The surface this binder covers is part helix, part strand, and belongs to an antibiotic biosynthesis monooxygenase from a Geodermatophilaceae bacterium. The helices offer nonpolar side chains interspersed with glutamines, and beside them a loop runs into a strand. The binder is a nanobody of 124 residues, with three binding loops called CDR1, CDR2 and CDR3.

Target sequence: MIVVTAFAQVRPDSVDAARAALQRAQEATVTEDGCEAYRFYAAIDDPSAIVAVENWRDLPALQAHLQTPHVADLIGALQDLVVSPIDIQAYDATRVQLG

Starting nanobody: QVQLQESGGGLVQAGGSLRLSCAASEHDVILFNYGWFRQAPGKEREFVAAISVIRGRTYYADSVKGRFTISRDNAKRTQYLQMSSLKPEDTAVYYCAATNNIFDPRFTGDFVYWGQGTQVTVSS

In silico complex, binder last:
């Protein structure tokens, strides 16, 4: 399982535009083969600080996601709305049972 | 931690071909944009080619357009630079590079990870 986190700091005057773009991308992504979780969250104390939490079945599923038009559209829309490059981390992870 | 290792450099006659490879460490870098840079003696390092993680879009310096082809094989964690119609001016140390900055469509931004370089020498 591939876990991805992506942290974005949006310009304060661009939060509504960023959220609209993120919503479109989320709606398209959740239907992709191999998408196990995909959701955007805003920080409690800063609505312009946004993180994506994503789970992908495997690397090929994530690779296919990166080739979609809706990802290209999201990246194009966000490029002018963020104050800095997006901080993206990916992990090859095994789910553990905690109870 | 990402580590990059180049291979495939060497001596070749003008007009010849070489294929450079750049292998990433087992910590996967599927989300990275990849690039190749080169540095001739006494010159600054210059951009050669790049390939985006987003839709695999490619970019080339004008001096190599039509002669060099960059590609990636994410299953092997490897990128390639196929060089053909080589000229003595292509003589340089070639560096592979990677970044997780997906917003740089021309790869003119900061590459964070660098290989150690591989020498390409093109004789007349």
């Amino acid at each position: 399982m591939i876990v991805v986190t992506a942290f974005a700091q949006v310009r304060p005057d661009s939060v509504d535009a960023a959220r609209a773009a993120l919503q479109r991308a989320q709606e398209a992504t959740v239907t992709e083969d191999g998408c196990e979780a995909y959701r955007f969250y805003a920080a409690i104390d800063d609505p312009s600080a946004i993180v994506a939490v994503e789970n992908w079945r495997d690397l090929p599923a994530l690779q296919a996601h990166l080739q979609t038009p809706h990802v290209a559209d999201l990246i194009g829309a966000l490029q002018d709305l963020v104050v800095s490059p997006i901080d993206i981390q990916a992990y090859d992870a095994t789910r553990v049972q905690l109870g | 931690q990402v580590q990059l290792q180049e291979s495939g450099g060497g001596l070749v006659q003008a007009g010849g071909s070489l294929r450079l490879s750049c292998a990433a460490s087992e910590h996967d870098v599927i989300l990275f944009n990849y690039g190749w840079f080169r540095q001739a003696p006494g010159k600054e390092r210059e951009f050669v080619a790049a390939i985006s993680v987003i839709r695999g879009r490619t970019y080339y310096a004008d001096s190599v357009k039509g002669r060099f082809t960059i590609s990636r094989d994410n299953a092997k964690r490897t990128q390639y630079l196929q060089m053909s119609s080589l000229k003595p001016e292509d003589t340089a140390v070639y560096y592979c590079a990677a970044t997780n900055n997906i917003f740089d469509p021309r790869f003119t931004g900061d590459f964070v990870y660098w290989g150690q370089g591989t020498q390409v020498t093109v004789s007349s």

Numbering runs sequentially along each chain, not by an antibody scheme. Every structure and binding change here is a computational prediction, not an experimental observation.

At the start, I30 and L31 of CDR1 lie against the target's L59, L62 and Q63. The CDR2 backbone hydrogen-bonds to target L66 and Q67. In CDR3, N101, I102 and F103 cover a patch that includes target I75, P85 and I88. Each round makes replacements in the reference, meaning the best design so far.

Round 1 combines I54R and R55K in CDR2 with F103Q in CDR3, and the predicted call is worse binding. In the reference, I54 touches target A72, R55 engages target L66, Q67 and A72, and F103 rests on target I75, Q79, V82, P85 and I86. The variant cannot be placed reliably. Making two nonpolar side chains polar plausibly costs hydrophobic contact, but no single replacement can be blamed.

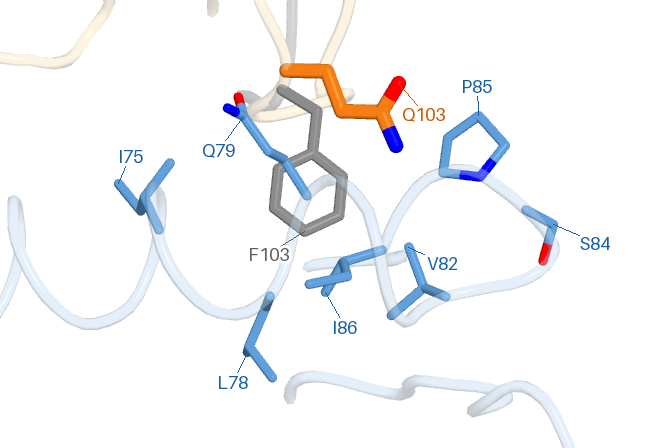
F103Q is shown near target I75, Q79, V82 and I86, with the old side chain gray, the new one orange and target residues blue. These views use one predicted model apiece and draw its polar contacts as dashes; the text counts only contacts that most of the models share.

In round 2, the binder with N100I in CDR3 is predicted to underperform the reference. N100 has no stable contact with the target, yet with isoleucine there is no dependable binding geometry. The contacts do not explain this; perhaps asparagine helps shape the loop.

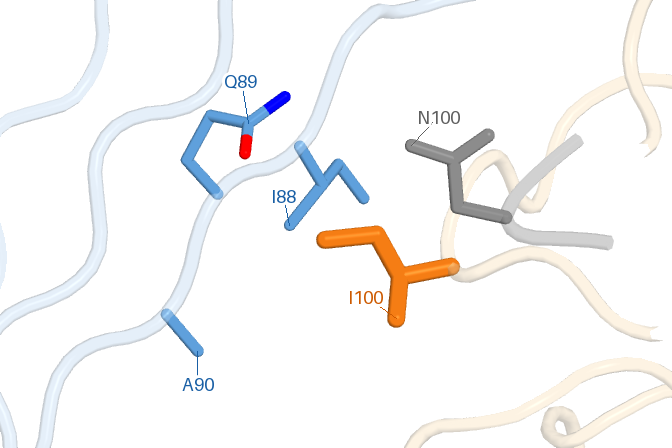
N100I is shown with target I88, Q89 and A90.

Round 3 brings V53A and R55G in CDR2 and T108R in CDR3. As far as predicted binding goes, the set is about neutral, and it is not kept. The hydrogen bonds to target L66 and Q67 survive, as bonds made by the backbone can, while arginine's packing against target Q67 and A72 disappears. Binder position 108 has no lasting contact either way. New contacts elsewhere, such as binder I54 with target V71, may offset the losses.

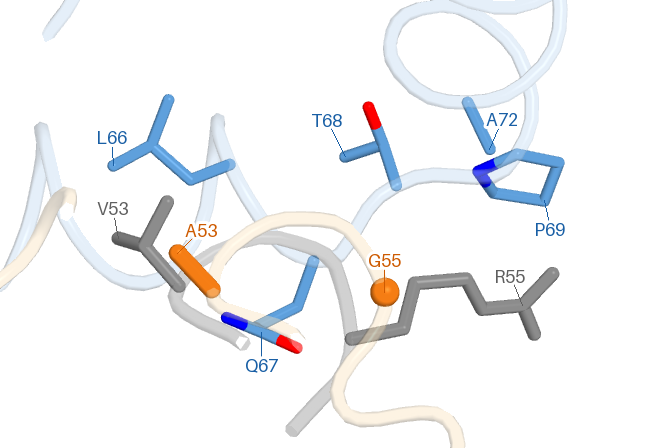
R55G and V53A appear beside target L66, Q67 and A72.

The summary for round 4, N100V, is a predicted setback. Again an asparagine with no steady partner is replaced, and again the binder's placement becomes uncertain. Valine and isoleucine are both nonpolar and branched next to the backbone, which may suit this part of CDR3 poorly.

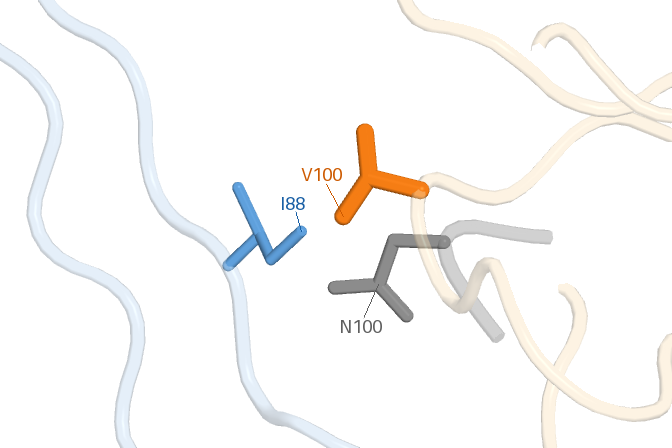
N100V is shown with target I88.

Following F103I in round 5, the binder is expected to hold the target less tightly. The phenylalanine ring reaches from target I75 across to P85 and I86, whereas the isoleucine variant finds no convincing position. Hydrophobicity alone seems insufficient here, and size and shape probably matter too.

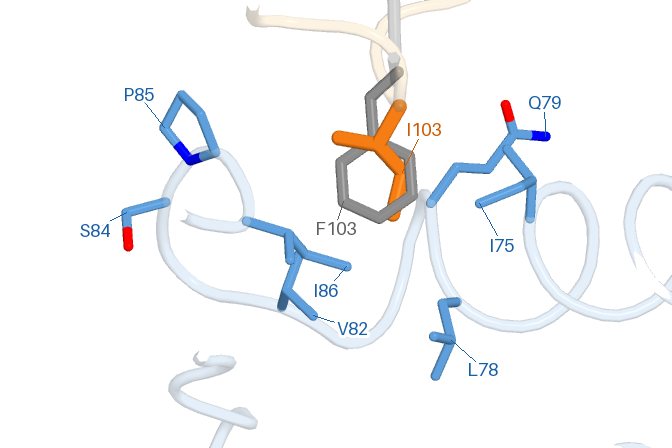
F103I appears among target I75, Q79, V82, P85 and I86.

Round 6 makes H27M in CDR1, G56S in CDR2 and F107L in CDR3. The thing to know about this set is that it strengthens the modelled interaction. M27 lies against target D92, where histidine had no regular contact. S56 keeps glycine's backbone hydrogen bond to target Q67 and adds one through its hydroxyl. Binder position 107 stays out of steady contact, and I54 picks up target V71. The credit cannot be divided, and all three replacements enter the reference.

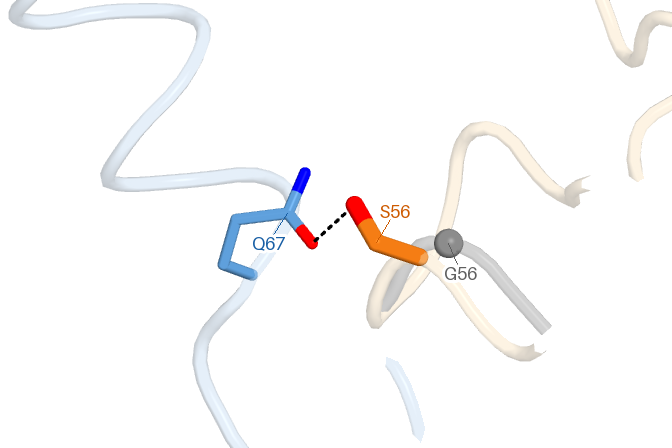
G56S is shown beside target Q67.

Round 7 tries D28T in CDR1, and the predicted call is better binding. Aspartate had no stable partner, but threonine sits against target Q89 and hydrogen-bonds to the backbone of target A90. With both a methyl and a hydroxyl, it seems well suited to lying along a strand. Binder I30 loses touch with target L59, apparently an affordable loss. T28 is carried forward.

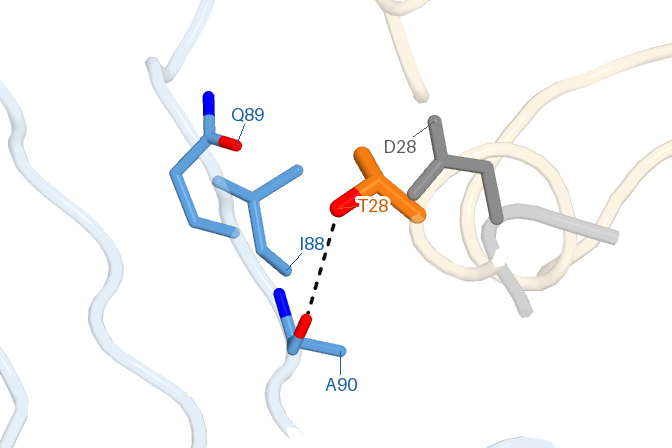
D28T is shown alongside target I88, Q89 and A90.

In round 8, the binder with I54V in CDR2 is predicted to outbind the reference. Valine keeps isoleucine's contacts with target V71, A72 and I75 and gives up target L66. Meanwhile binder F32 meets target I88, and binder N100 hydrogen-bonds to the backbone of target I86. A side chain one carbon smaller may let the neighbouring loops settle closer. V54 joins the reference.

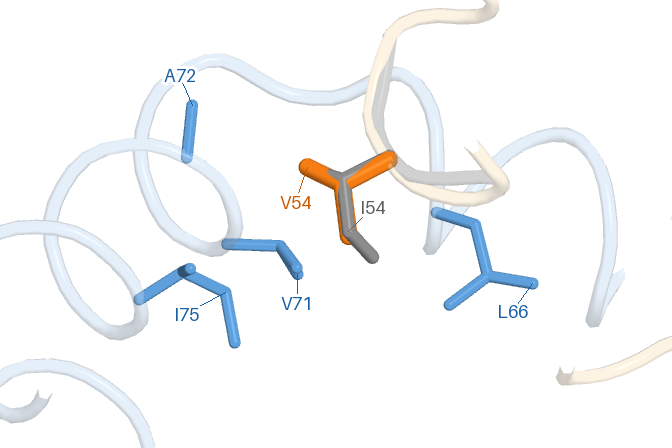
I54V appears among target L66, V71, A72 and I75.

As far as computed binding goes, M27I in round 9 is roughly neutral. Methionine rests on target A90 and D92, while isoleucine only grazes these and target I2. The recently gained contacts of binder F32 and N100 also vanish, so losing a modelled contact need not carry a clear cost. The reference keeps M27.

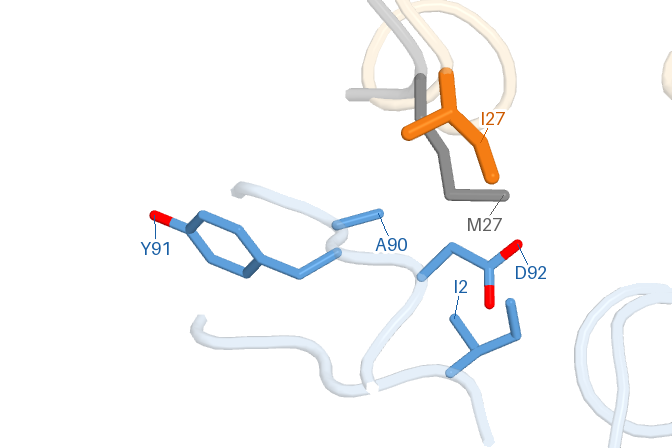
M27I is shown with target I2, A90, Y91 and D92.

Round 10 combines V53A, R55A and N100I, and the summary is a large predicted setback. The binder sits differently: its positions 53 and 55 leave target Q67 and make backbone hydrogen bonds to target Q79, with A55 against target S84. I100 lacks asparagine's bond to target I86 and merely brushes target L66 and I88. The original anchoring seems to be lost, though the replacements' separate roles are unresolved.

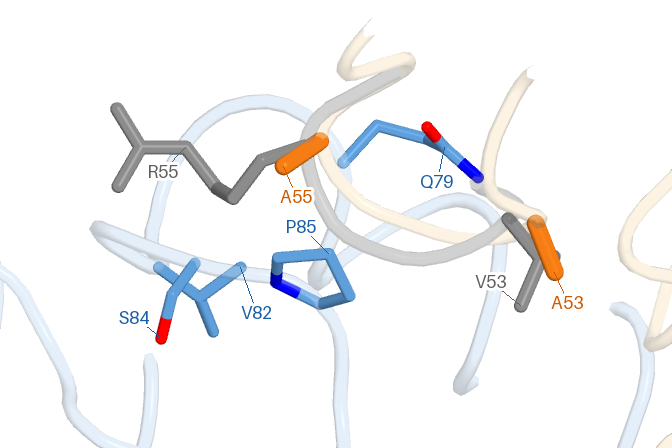
R55A and V53A are shown near target Q79 and S84, with the old binder laid onto the new pose.

Following S56Q in round 11, the binder is expected to bind far less tightly. The backbone hydrogen bond to target Q67 remains, but the side-chain bond is gone. Glutamine can also form hydrogen bonds, so the likely trouble is length: it may overshoot a partner that serine reaches comfortably.

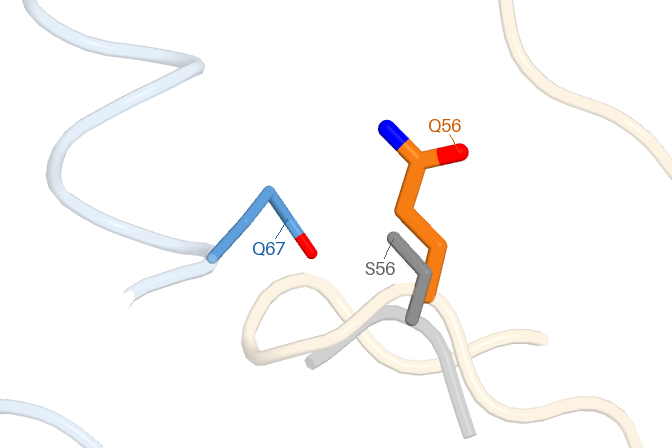
S56Q is shown beside target Q67.

The thing to know about F103M in round 12 is that it weakens the predicted interaction. Methionine retains the contacts with target I75, L78, Q79 and I86 but misses target V82, and binder F32 parts from target I88. Like isoleucine, it probably fills this broad patch less well than a rigid ring does.

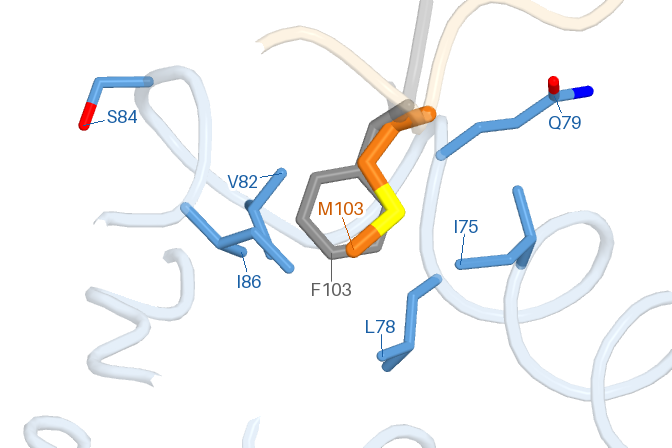
F103M appears among target I75, L78, Q79, V82 and I86.

Round 13 tries I102F in CDR3, and the predicted call is much worse binding. Isoleucine touches target I75 and I86, while phenylalanine touches target I75 and I88. Binder F32 loses its own contact with that I88, and binder T28 loses a hydrogen bond to target Q89. The larger ring may be crowding CDR1 out of place.

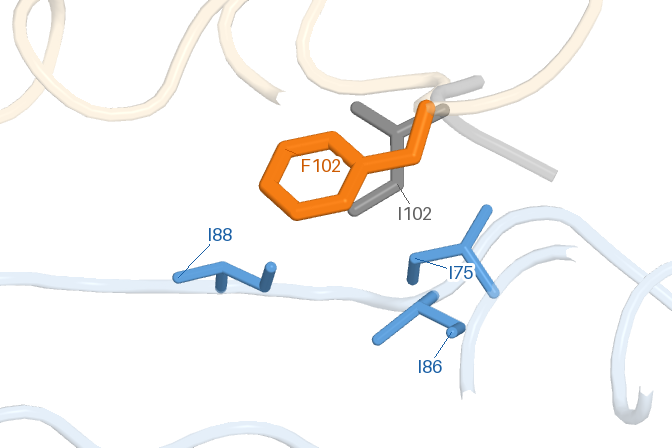
I102F is shown with target I75, I86 and I88.

In round 14, the binder with N101E in CDR3 is predicted to fall far short of the reference. Both side chains lie against target P85, and the loss elsewhere, binder F32 with target I88, also occurs in neutral round 9. The contacts therefore explain little. One possibility is that a negative charge is costly to shield from water beside proline.

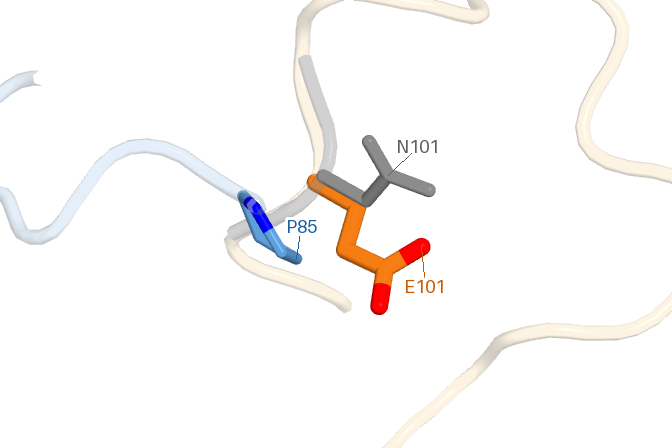
N101E is shown beside target P85.

As far as modelled binding goes, V53A alone in round 15 is detrimental. Its backbone still bonds to target Q67, but binder F32 comes away from target I88, and binder N100 and I102 from target I86. Round 9 tolerates the same losses, so they are no full explanation. Valine may help position the loops, although the neutral combination in round 3 suggests that context matters.

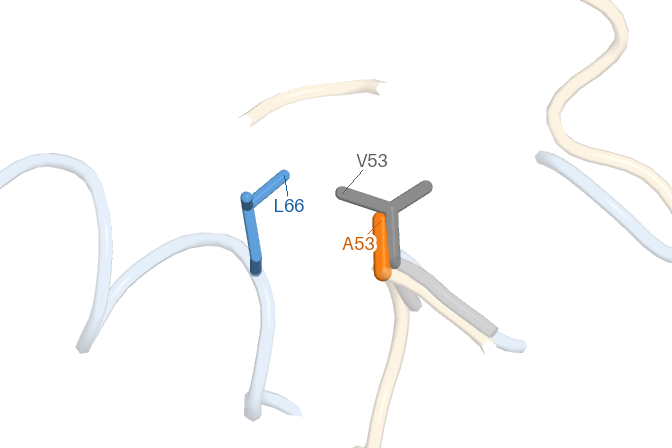
V53A is shown with target L66.

The summary for round 16, R55A alone, is a predicted setback. Alanine preserves the backbone pairing with target L66 but loses arginine's hydrogen bonds to target Q67 and its packing against target Q67 and A72. Binder T28 also loses its hydrogen bonds to the strand. Since glycine keeps a backbone bond to target Q67 in round 3, the cost may lie in releasing that residue altogether.

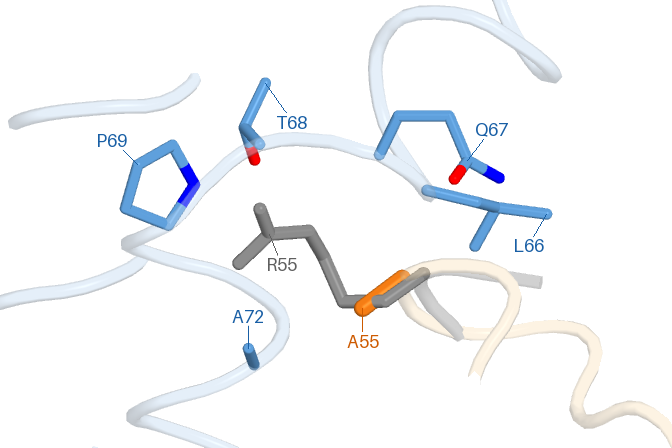
R55A appears beside target L66, Q67 and A72.

Following N101E, I102F and V112D in round 17, all in CDR3, the binder is expected to bind much less tightly. In the reference, N101 touches target P85, I102 touches target I75 and I86, and V112 has no persistent contact. The variant yields no trustworthy complex. The first two replacements are each unfavourable alone, so nothing can be concluded about V112D.

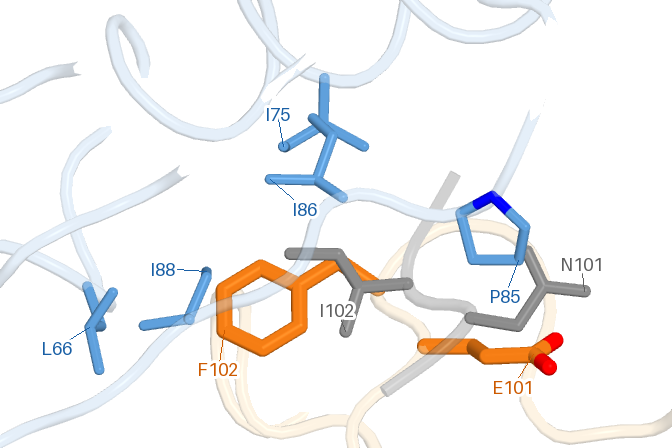
I102F and N101E are shown with target I75, P85, I86 and I88.

The thing to know about P105L, in CDR3 in round 18, is that it weakens the computed interaction. Proline only skims target Q79, whereas leucine settles against target I75. That added contact does not account for the result. Proline restricts the backbone, and its value may lie in holding the loop's shape.

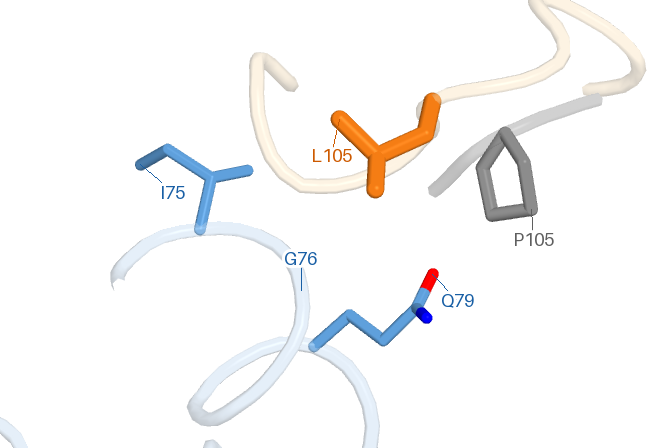
P105L is shown near target I75, G76 and Q79.

Round 19 tries F32I in CDR1, and the predicted call is much worse binding. F32 rests on target I88, and with isoleucine the binder has no reliable placement. Because that contact can lapse without clear cost, the ring may also support the binder's own loops.

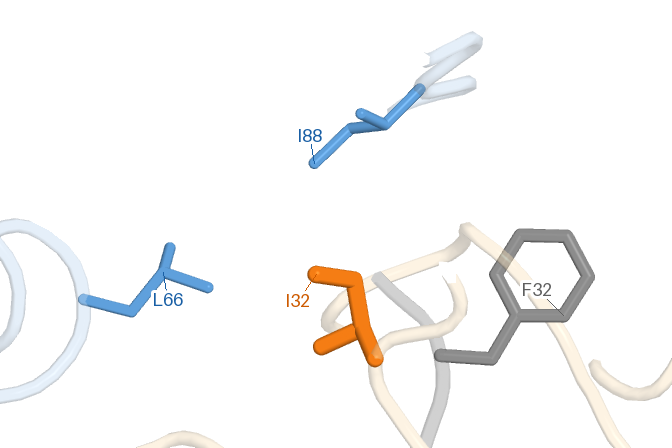
F32I is shown with target L66 and I88.

The best design overall is the reference established in round 8. It carries H27M, D28T, I54V, G56S and F107L, and is predicted to bind far better than the starting nanobody, with moderate confidence in the modelled interface.

Final sequence: QVQLQESGGGLVQAGGSLRLSCAASEMTVILFNYGWFRQAPGKEREFVAAISVVRSRTYYADSVKGRFTISRDNAKRTQYLQMSSLKPEDTAVYYCAATNNIFDPRLTGDFVYWGQGTQVTVSS

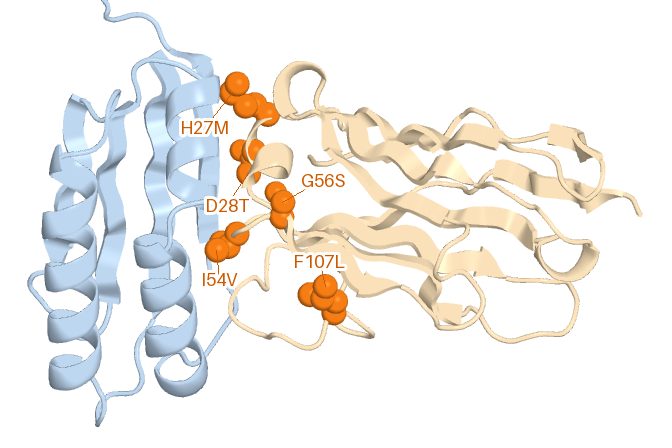
The whole final complex is shown with the target pale blue, the binder pale orange and the side chains that differ from the start as orange spheres.

The predictions favor a binder that engages this target with all three loops. Along the target's strand, they favor threonine at binder position 28, which combines packing with hydrogen bonds. Methionine and isoleucine serve about equally at binder position 27, and phenylalanine is strongly preferred to isoleucine at 32. Binder L31 adds nonpolar contact, though no replacement tests it.

On the target's helices, the predictions favor a CDR2 backbone bonded to target L66 and Q67. The preferred binder side chains are valine at 53, a compact nonpolar valine at 54, arginine over alanine at 55, and a short hydrogen-bonding serine over glutamine at 56.

Over the patch around target I75 and I86, they favor small, neutral, polar asparagines at binder positions 100 and 101, an aliphatic isoleucine at 102, an aromatic ring at 103 and proline at 105. The things to avoid in this loop are branched nonpolar residues at 100, glutamate at 101, a bulky ring at 102, loss of the ring at 103, and leucine at 105.